Student: The target is a cytoplasmic protein from Oceanospirillaceae, or possibly one domain of it: MQIDDAPDEGVIAIPYERLDKATLDAIAEDFVTREGTDYGDVEYSLQDKIAQVIEQLRRGEATLLYDPVQQTCHIQLTATLRQFGWQP

The starting binder is a nanobody: QVQLQESGGGLVQAGGSLRLSCAASGRTSSINIMGWFRQAPGKEREFVAAIIRKGDFTYDADSVKGRFAISRDNAKNTVYLQMNSLKPEDTAVYYCAAISGGRPLDTEEQADYWGQGTQVTVSS

Here is the predicted structure of the unmutated complex.
Amino acid sequence: MQIDDAPDEGVIAIPYERLDKATLDAIAEDFVTREGTDYGDVEYSLQDKIAQVIEQLRRGEATLLYDPVQQTCHIQLTATLRQFGWQP
Amino acid sequence: QVQLQESGGGLVQAGGSLRLSCAASGRTSSINIMGWFRQAPGKEREFVAAIIRKGDFTYDADSVKGRFAISRDNAKNTVYLQMNSLKPEDTAVYYCAAISGGRPLDTEEQADYWGQGTQVTVSS
């Protein structure tokens, strides 16, 4: 997790269920590979890690965001969003 | 305050096309997402499509994927719903909706503003 992952003004939550699976999986893969969230878990495949992120989205532990300035989607842990005071 | 006004509804034969418009007026600079819901007789209001005001990111319901396209006109705070390959089950009152916060537009409880609705009737 990067220190500057605080949500910018104007980021907007996206209902992950409305994205096609290929797009959602790509966003989740970027999250898994960039952040190294499961460094101690060498037995999980990339596909398993992606599934875990999707499950976190389902449980509300992660949130899918759109950044209109960069025109990108990214995933952020919901607790991190709340820590910075962002509320949808 | 924000006011939303739909137009473009009407009667169309199955397989046809129709374009809906929603013009926003008032304090529109605070609107982050605009979109469409629809309500068929005896059914609950359901999500159709949304567009984020900046960056033109869109998402839509599975039932309309590939047939409907949402878009906007920056100059007029207007969003459009292009409806192609229309089916009788698309018959409904179509409502424009908007949100000024960071919430997704996916359920009717999330919307801050609503239009009055426009009837679309698809005959077989």

With each chain numbered sequentially, where do they meet?

Tutor: All the structures and outcomes we discuss are predicted by computer, and none is measured. The site centers on target I12 through L19, together with Y66, P68, C73 and the terminal P88. The binder's CDR1 touches I12, its CDR2 covers the hydrophobic patch around I14 and Y66, and its CDR3 runs along A13 and P15 to R18. Each mutant is compared with the working design, the best so far.

Student: What do G102Q and L105F do in the binder's CDR3? G102 makes a backbone-to-backbone hydrogen bond with target A13, and L105 has no steady contact.

Tutor: The pair is predicted to be helpful and enters the working design. Q102 keeps the A13 bond, adds one to the target's V11 backbone and rests against W86, while F105 only grazes P15. Binder D106 gains packing on target R18, and binder P104 loses I14. Glutamine's added reach may explain the gain, though the changes come together.

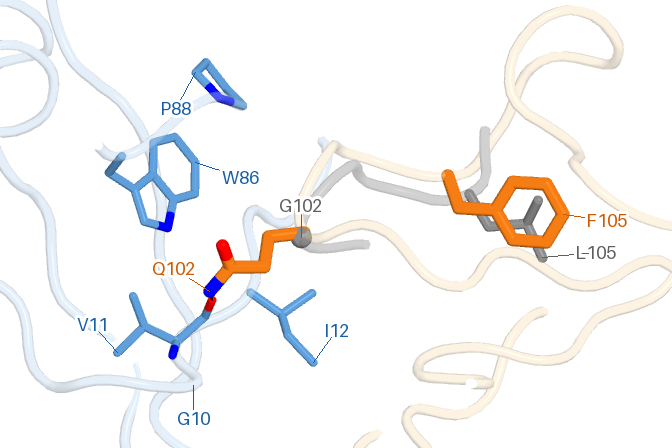
G102Q and L105F appear near target V11, I12 and W86, with old side chains gray, new ones orange and target residues blue. In every panel, a dashed line is a polar contact in that particular model; the text goes by what most predictions agree on, which may be fewer bonds.

Student: What about R53L with D106Y? R53 in CDR2 has no steady contact, while D106 in CDR3 touches target P15 and R18, forming a salt bridge with R18 despite the like charge of E17 nearby.

Tutor: They are predicted to be very harmful, leaving no reliable pose. Tyrosine cannot form that salt bridge, which may matter, but R53L could contribute too.

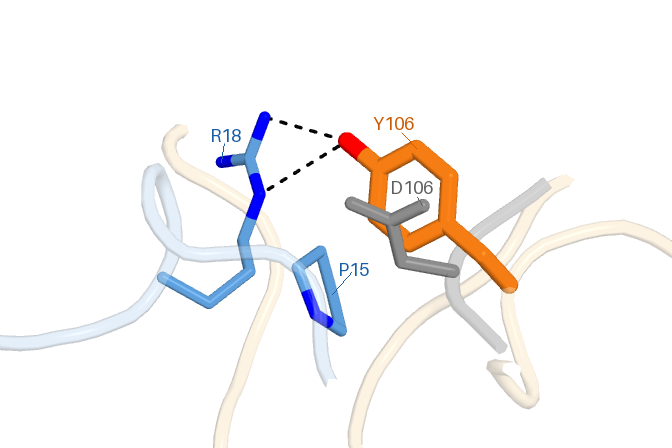
D106Y is shown with target P15 and R18.

Student: And N32I with G55A? N32 in CDR1 lies against target I12, and G55 in CDR2 brushes Y66 and Q71.

Tutor: This mutant is predicted to be severely harmful, and its placement is uncertain. Even a methyl group could strain a turn built around glycine, though either change may be responsible.

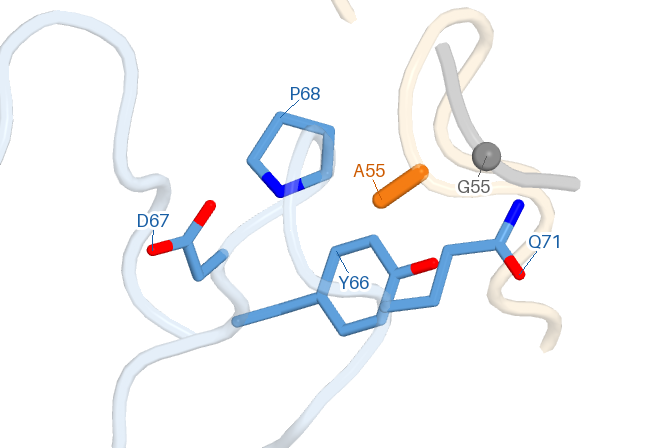
An overlay shows G55A beside target Y66, P68 and Q71.

Student: Y59 in CDR2 covers target I14, P15 and R18, and P104 in CDR3 meets A13 and P15. How do Y59I and P104L fare?

Tutor: The combination is predicted to be highly harmful, with no convincing complex. It removes both a broad aromatic face and a loop-stiffening proline, perhaps weakening the fit around target P15 from two sides.

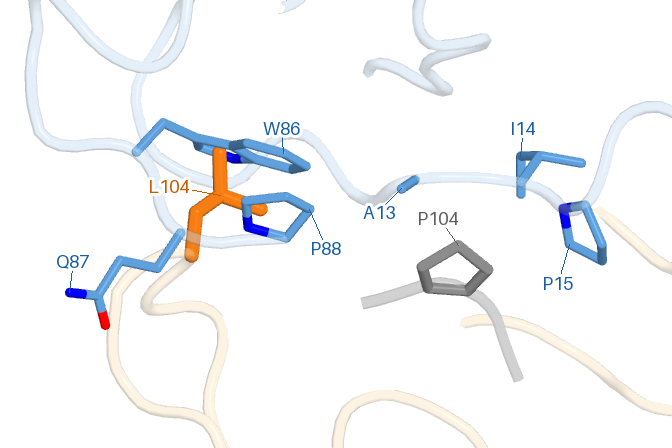
An overlay places P104L near target A13, I14 and P15.

Student: Suppose we combine I52L and Q102G. I52 in CDR2 contacts target I12, I14 and Y66, while Q102 engages V11, A13 and W86.

Tutor: That is predicted to be very harmful. L52 loses I12, and G102 retains only the A13 backbone bond. Leucine's different branching and glycine's missing side chain probably both loosen the interface.

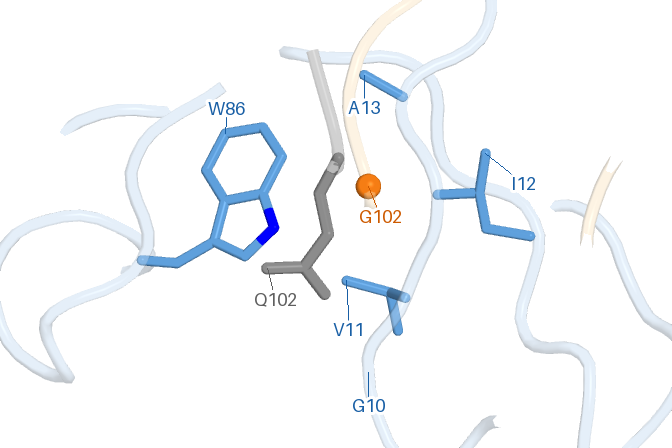
Q102G is drawn with target V11, I12, A13 and W86.

Student: How about I33V and K54R? I33 in CDR1 touches target I12, and K54 in CDR2 leans on P68.

Tutor: Together they are predicted to be helpful, so both are carried forward. V33 hardly reaches I12, R54 still leans on P68, and binder Q102 now also meets I12. The smaller valine may leave room for Q102, but neither change is isolated.

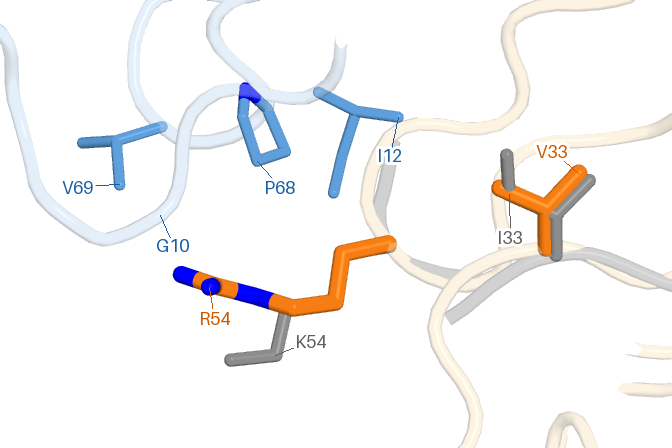
K54R and I33V are shown near target I12, P68 and V69.

Student: What follows from R54K with Q102L? R54 contacts target P68. Q102 now touches I12 and W86 and hydrogen-bonds to W86 and the backbones of E9, V11 and A13.

Tutor: The pair is predicted to be harmful. K54 keeps P68. L102 packs against W86 and P88 but retains only the A13 hydrogen bond, and both it and binder N32 lose I12. Leucine's lack of a polar tip is a plausible cause, although R54K may share the blame.

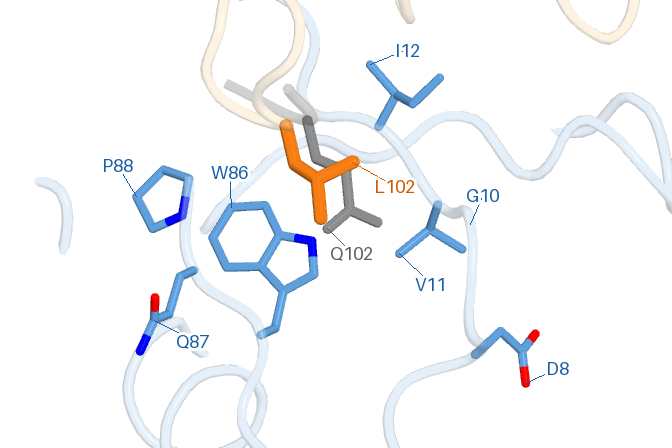
Q102L appears among target V11, I12, W86 and P88.

Student: Consider N32F and F105K, where N32 touches target I12 and F105 skims P15.

Tutor: These are predicted to be strongly harmful, and no dependable pose emerges. Phenylalanine may be too bulky beside I12, or lysine may unsettle CDR3. The sparse original contacts don't decide it.

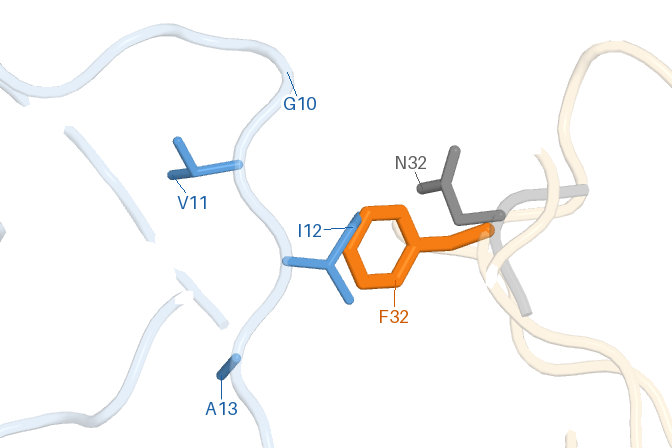
An overlay shows N32F near target V11, I12 and A13.

Student: What of R54Y with R103K? R54 rests on target P68, and R103 in CDR3 on P88.

Tutor: This mutant is predicted to be very harmful. The binder adopts another pose, with Y54 against target H74 and K103 just reaching T80. The arginines may help hold the original orientation, but their separate roles are unclear.

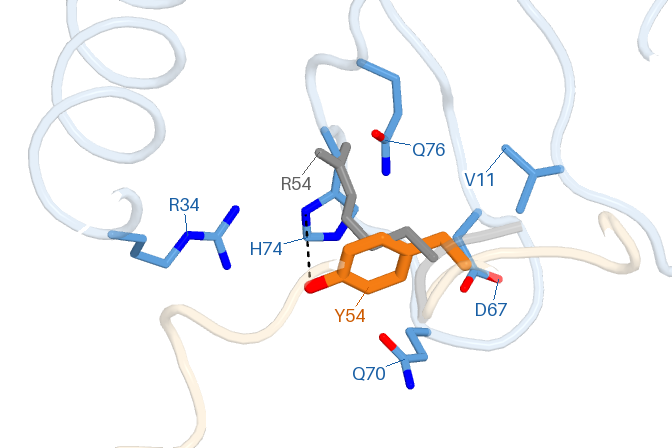
An overlay shows R54Y with target D67, Q70, H74 and Q76.

Student: And G101I alone? This CDR3 glycine makes only glancing contact with target I12.

Tutor: By itself it is predicted to be severely harmful, with no trustworthy placement. A branched side chain probably crowds I12 or prevents a backbone shape that glycine allows. A residue can matter while hardly touching the target.

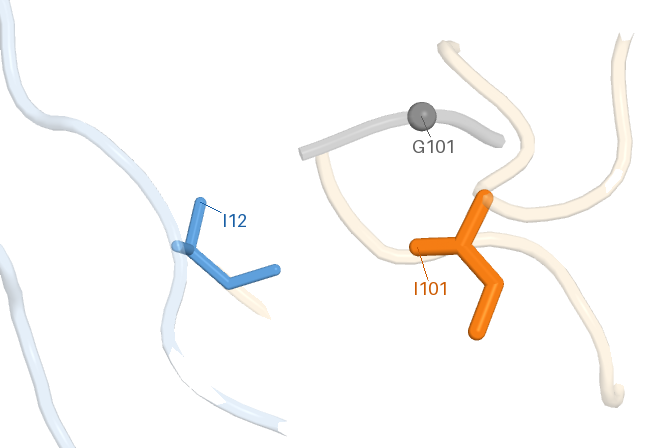
An overlay sets G101I beside target I12.

Student: How do R103Q and D106M do? R103 contacts target P88, and D106 touches P15 and pairs with R18.

Tutor: They are predicted to be highly harmful, and the pose becomes uncertain. Both charges disappear, and methionine cannot replace the salt bridge, which is one possible reason.

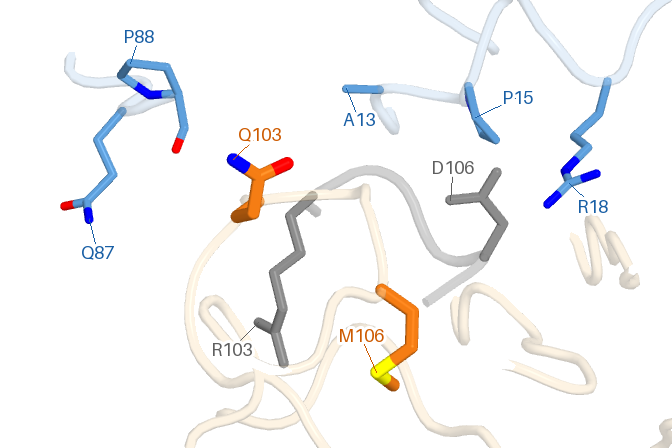
R103Q and D106M are drawn near target P15, R18 and P88.

Student: F57 in CDR2 sits among target I14, L19, Y66 and C73. What if F57N accompanies R103P, at the residue touching P88?

Tutor: The combination is predicted to be very harmful, without a credible complex. Small, polar asparagine seems ill suited to that hydrophobic patch, and proline may also distort CDR3.

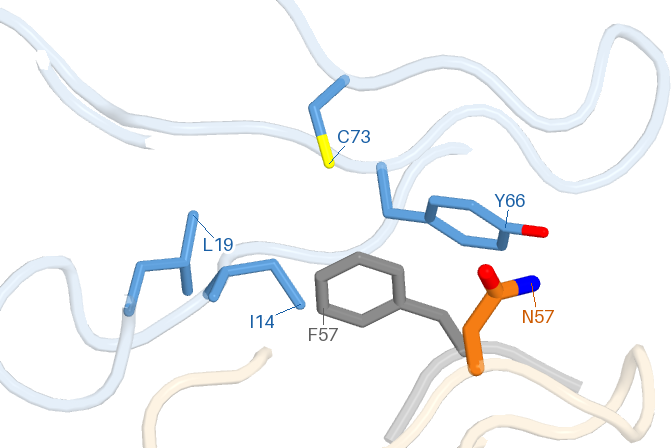
An overlay shows F57N among target I14, L19, Y66 and C73.

Student: What does F57I do on its own, replacing the ring that contacts those same target residues?

Tutor: It is predicted to be strongly harmful, with no settled pose. Hydrophobicity alone appears insufficient: isoleucine probably cannot span the patch as the flat phenyl ring does.

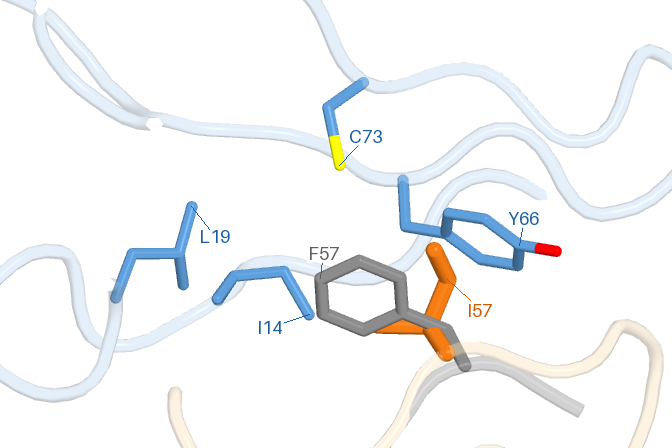
An overlay places F57I against target I14, L19, Y66 and C73.

Student: Take D106W alone, at the aspartate that contacts target P15 and forms the R18 salt bridge.

Tutor: This change is predicted to be severely harmful and yields no reliable placement. As with the tyrosine and methionine mutants, the result suggests that a small acidic group suits R18 better than a larger neutral one.

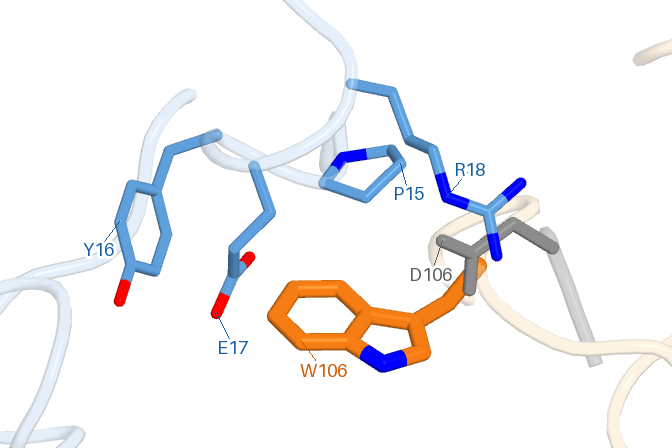
D106W is shown with target P15, E17 and R18.

Student: What about R103Y and F105R? R103 lies against target P88, and F105 brushes P15.

Tutor: Together they are predicted to be very harmful. The binder shifts, so that Y103 meets target F31, Q56, I75, Q76 and L77, hydrogen-bonding to Q56, while R105 grazes Y39. The altered CDR3 may no longer fit the original site, and the new contacts apparently don't compensate.

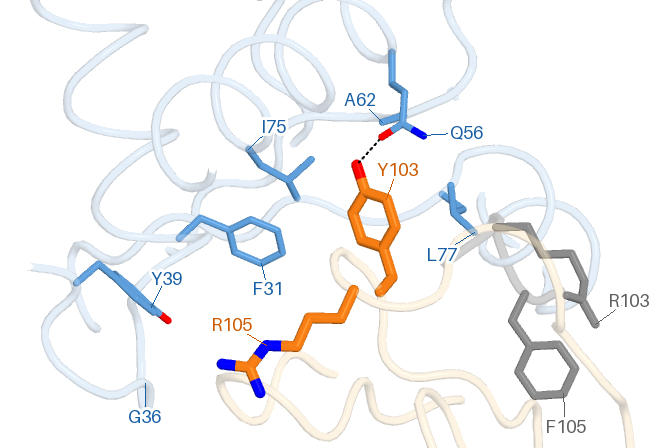
An overlay shows R103Y and F105R near target F31, Y39, Q56 and L77.

Student: Now I52L with Y59R. I52 touches target I12, I14 and Y66, and Y59 covers I14, P15 and R18.

Tutor: The pair is predicted to be highly harmful. In a different pose, L52 contacts target Q76 and F84, while R59 hydrogen-bonds to Q83 and lies against F84. In the original pose, R59 would bring a positive charge near target R18, which might encourage the move.

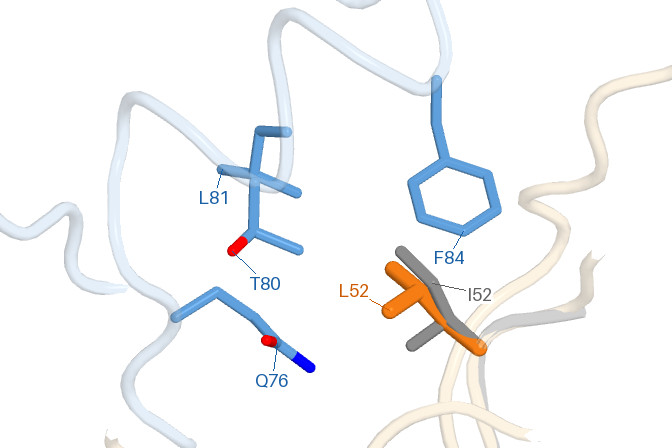
An overlay shows I52L with target Q76, T80, L81 and F84.

Student: And F57I with R103E? F57 fills the target's I14, L19, Y66 and C73 patch, and R103 contacts P88.

Tutor: This mutant is predicted to be very harmful, with its position unresolved. F57I has that effect alone, so we learn little about reversing the charge at 103.

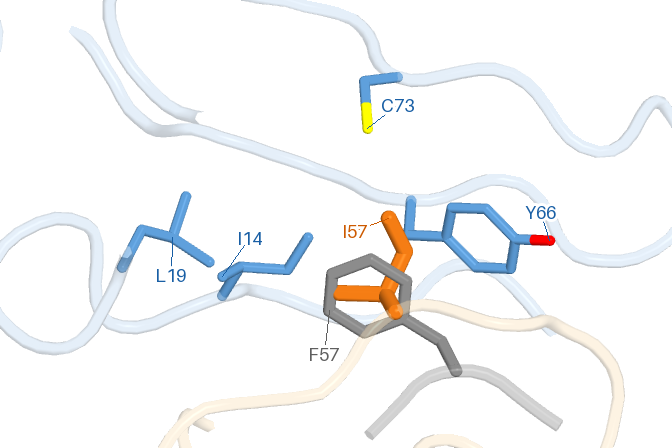
F57I is drawn with target I14, L19, Y66 and C73.

Student: What does Q102R do? Q102 touches target I12 and W86, with hydrogen bonds to W86 and the E9, V11 and A13 backbones.

Tutor: It is predicted to be helpful and joins the working design. R102 keeps the E9 and A13 bonds and the I12 and W86 packing, gives up the V11 and W86 bonds, and reaches P88. Leucine also reaches P88, so the advantage likely lies in combining length with a tip that donates hydrogen bonds.

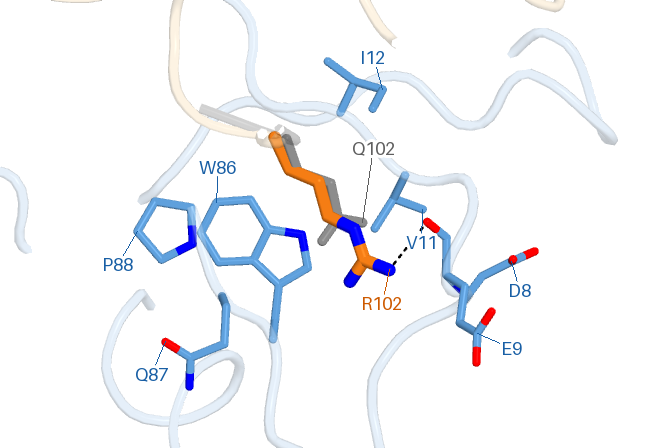
Q102R appears among target E9, I12, W86 and P88.

Student: How do G55L and F57H fare? The backbone of G55 now hydrogen-bonds to target Y66, and F57 contacts I14, L19, Y66 and C73.

Tutor: They are predicted to be severely harmful, leaving no convincing pose. Leucine may disrupt the glycine turn, and histidine, although aromatic, is smaller and more polar than phenylalanine.

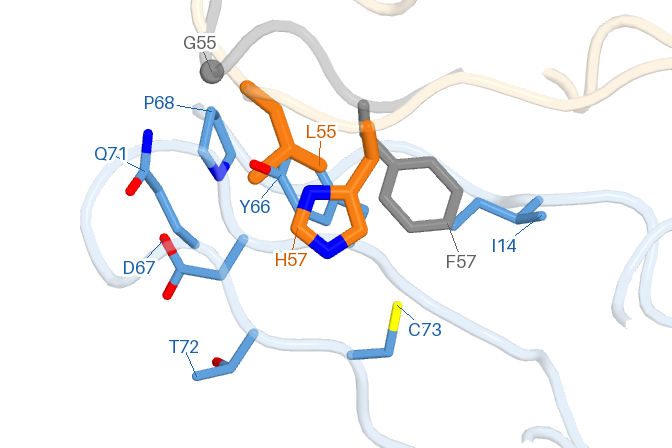
An overlay shows F57H and G55L near target I14, Y66, P68 and C73.

Student: Which design comes out best overall?

Tutor: The one carrying I33V, K54R, G102R and L105F. It is predicted to be far better than the start, with a confidently modelled interface: QVQLQESGGGLVQAGGSLRLSCAASGRTSSINVMGWFRQAPGKEREFVAAIIRRGDFTYDADSVKGRFAISRDNAKNTVYLQMNSLKPEDTAVYYCAAISGRRPFDTEEQADYWGQGTQVTVSS

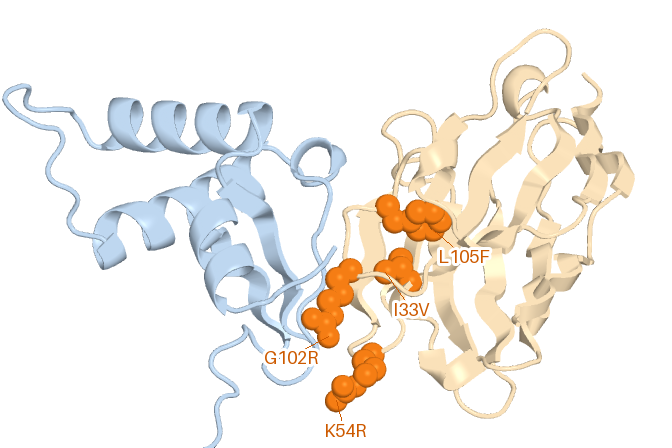
The whole final complex shows the target in pale blue, the binder in pale orange and side chains that differ from the start as orange spheres.

Student: So what does this target want from a binder?

Tutor: The predictions favor a phenyl ring at binder 57 for the target's I14, L19, Y66 and C73 patch, and aspartate at 106 opposite R18. At 102 they favor a long hydrogen-bond donor, arginine over glutamine, reaching the target's E9 backbone and packing on I12, W86 and P88 while its own backbone pairs with A13. Glycine at 101 is preferred to isoleucine. Single changes support each of these.

Paired changes give weaker support for keeping binder N32 by target I12, branched I52 and aromatic Y59 around I14, G55 by Y66, R54 on P68, R103 on P88 and P104 by P15. V33 and F105 arrive with helpful pairs, but their own value is unknown. The predictions argue against shrinking the ring at 57, replacing the acid at 106 with neutral bulk, crowding the glycines or removing the polar tip at 102.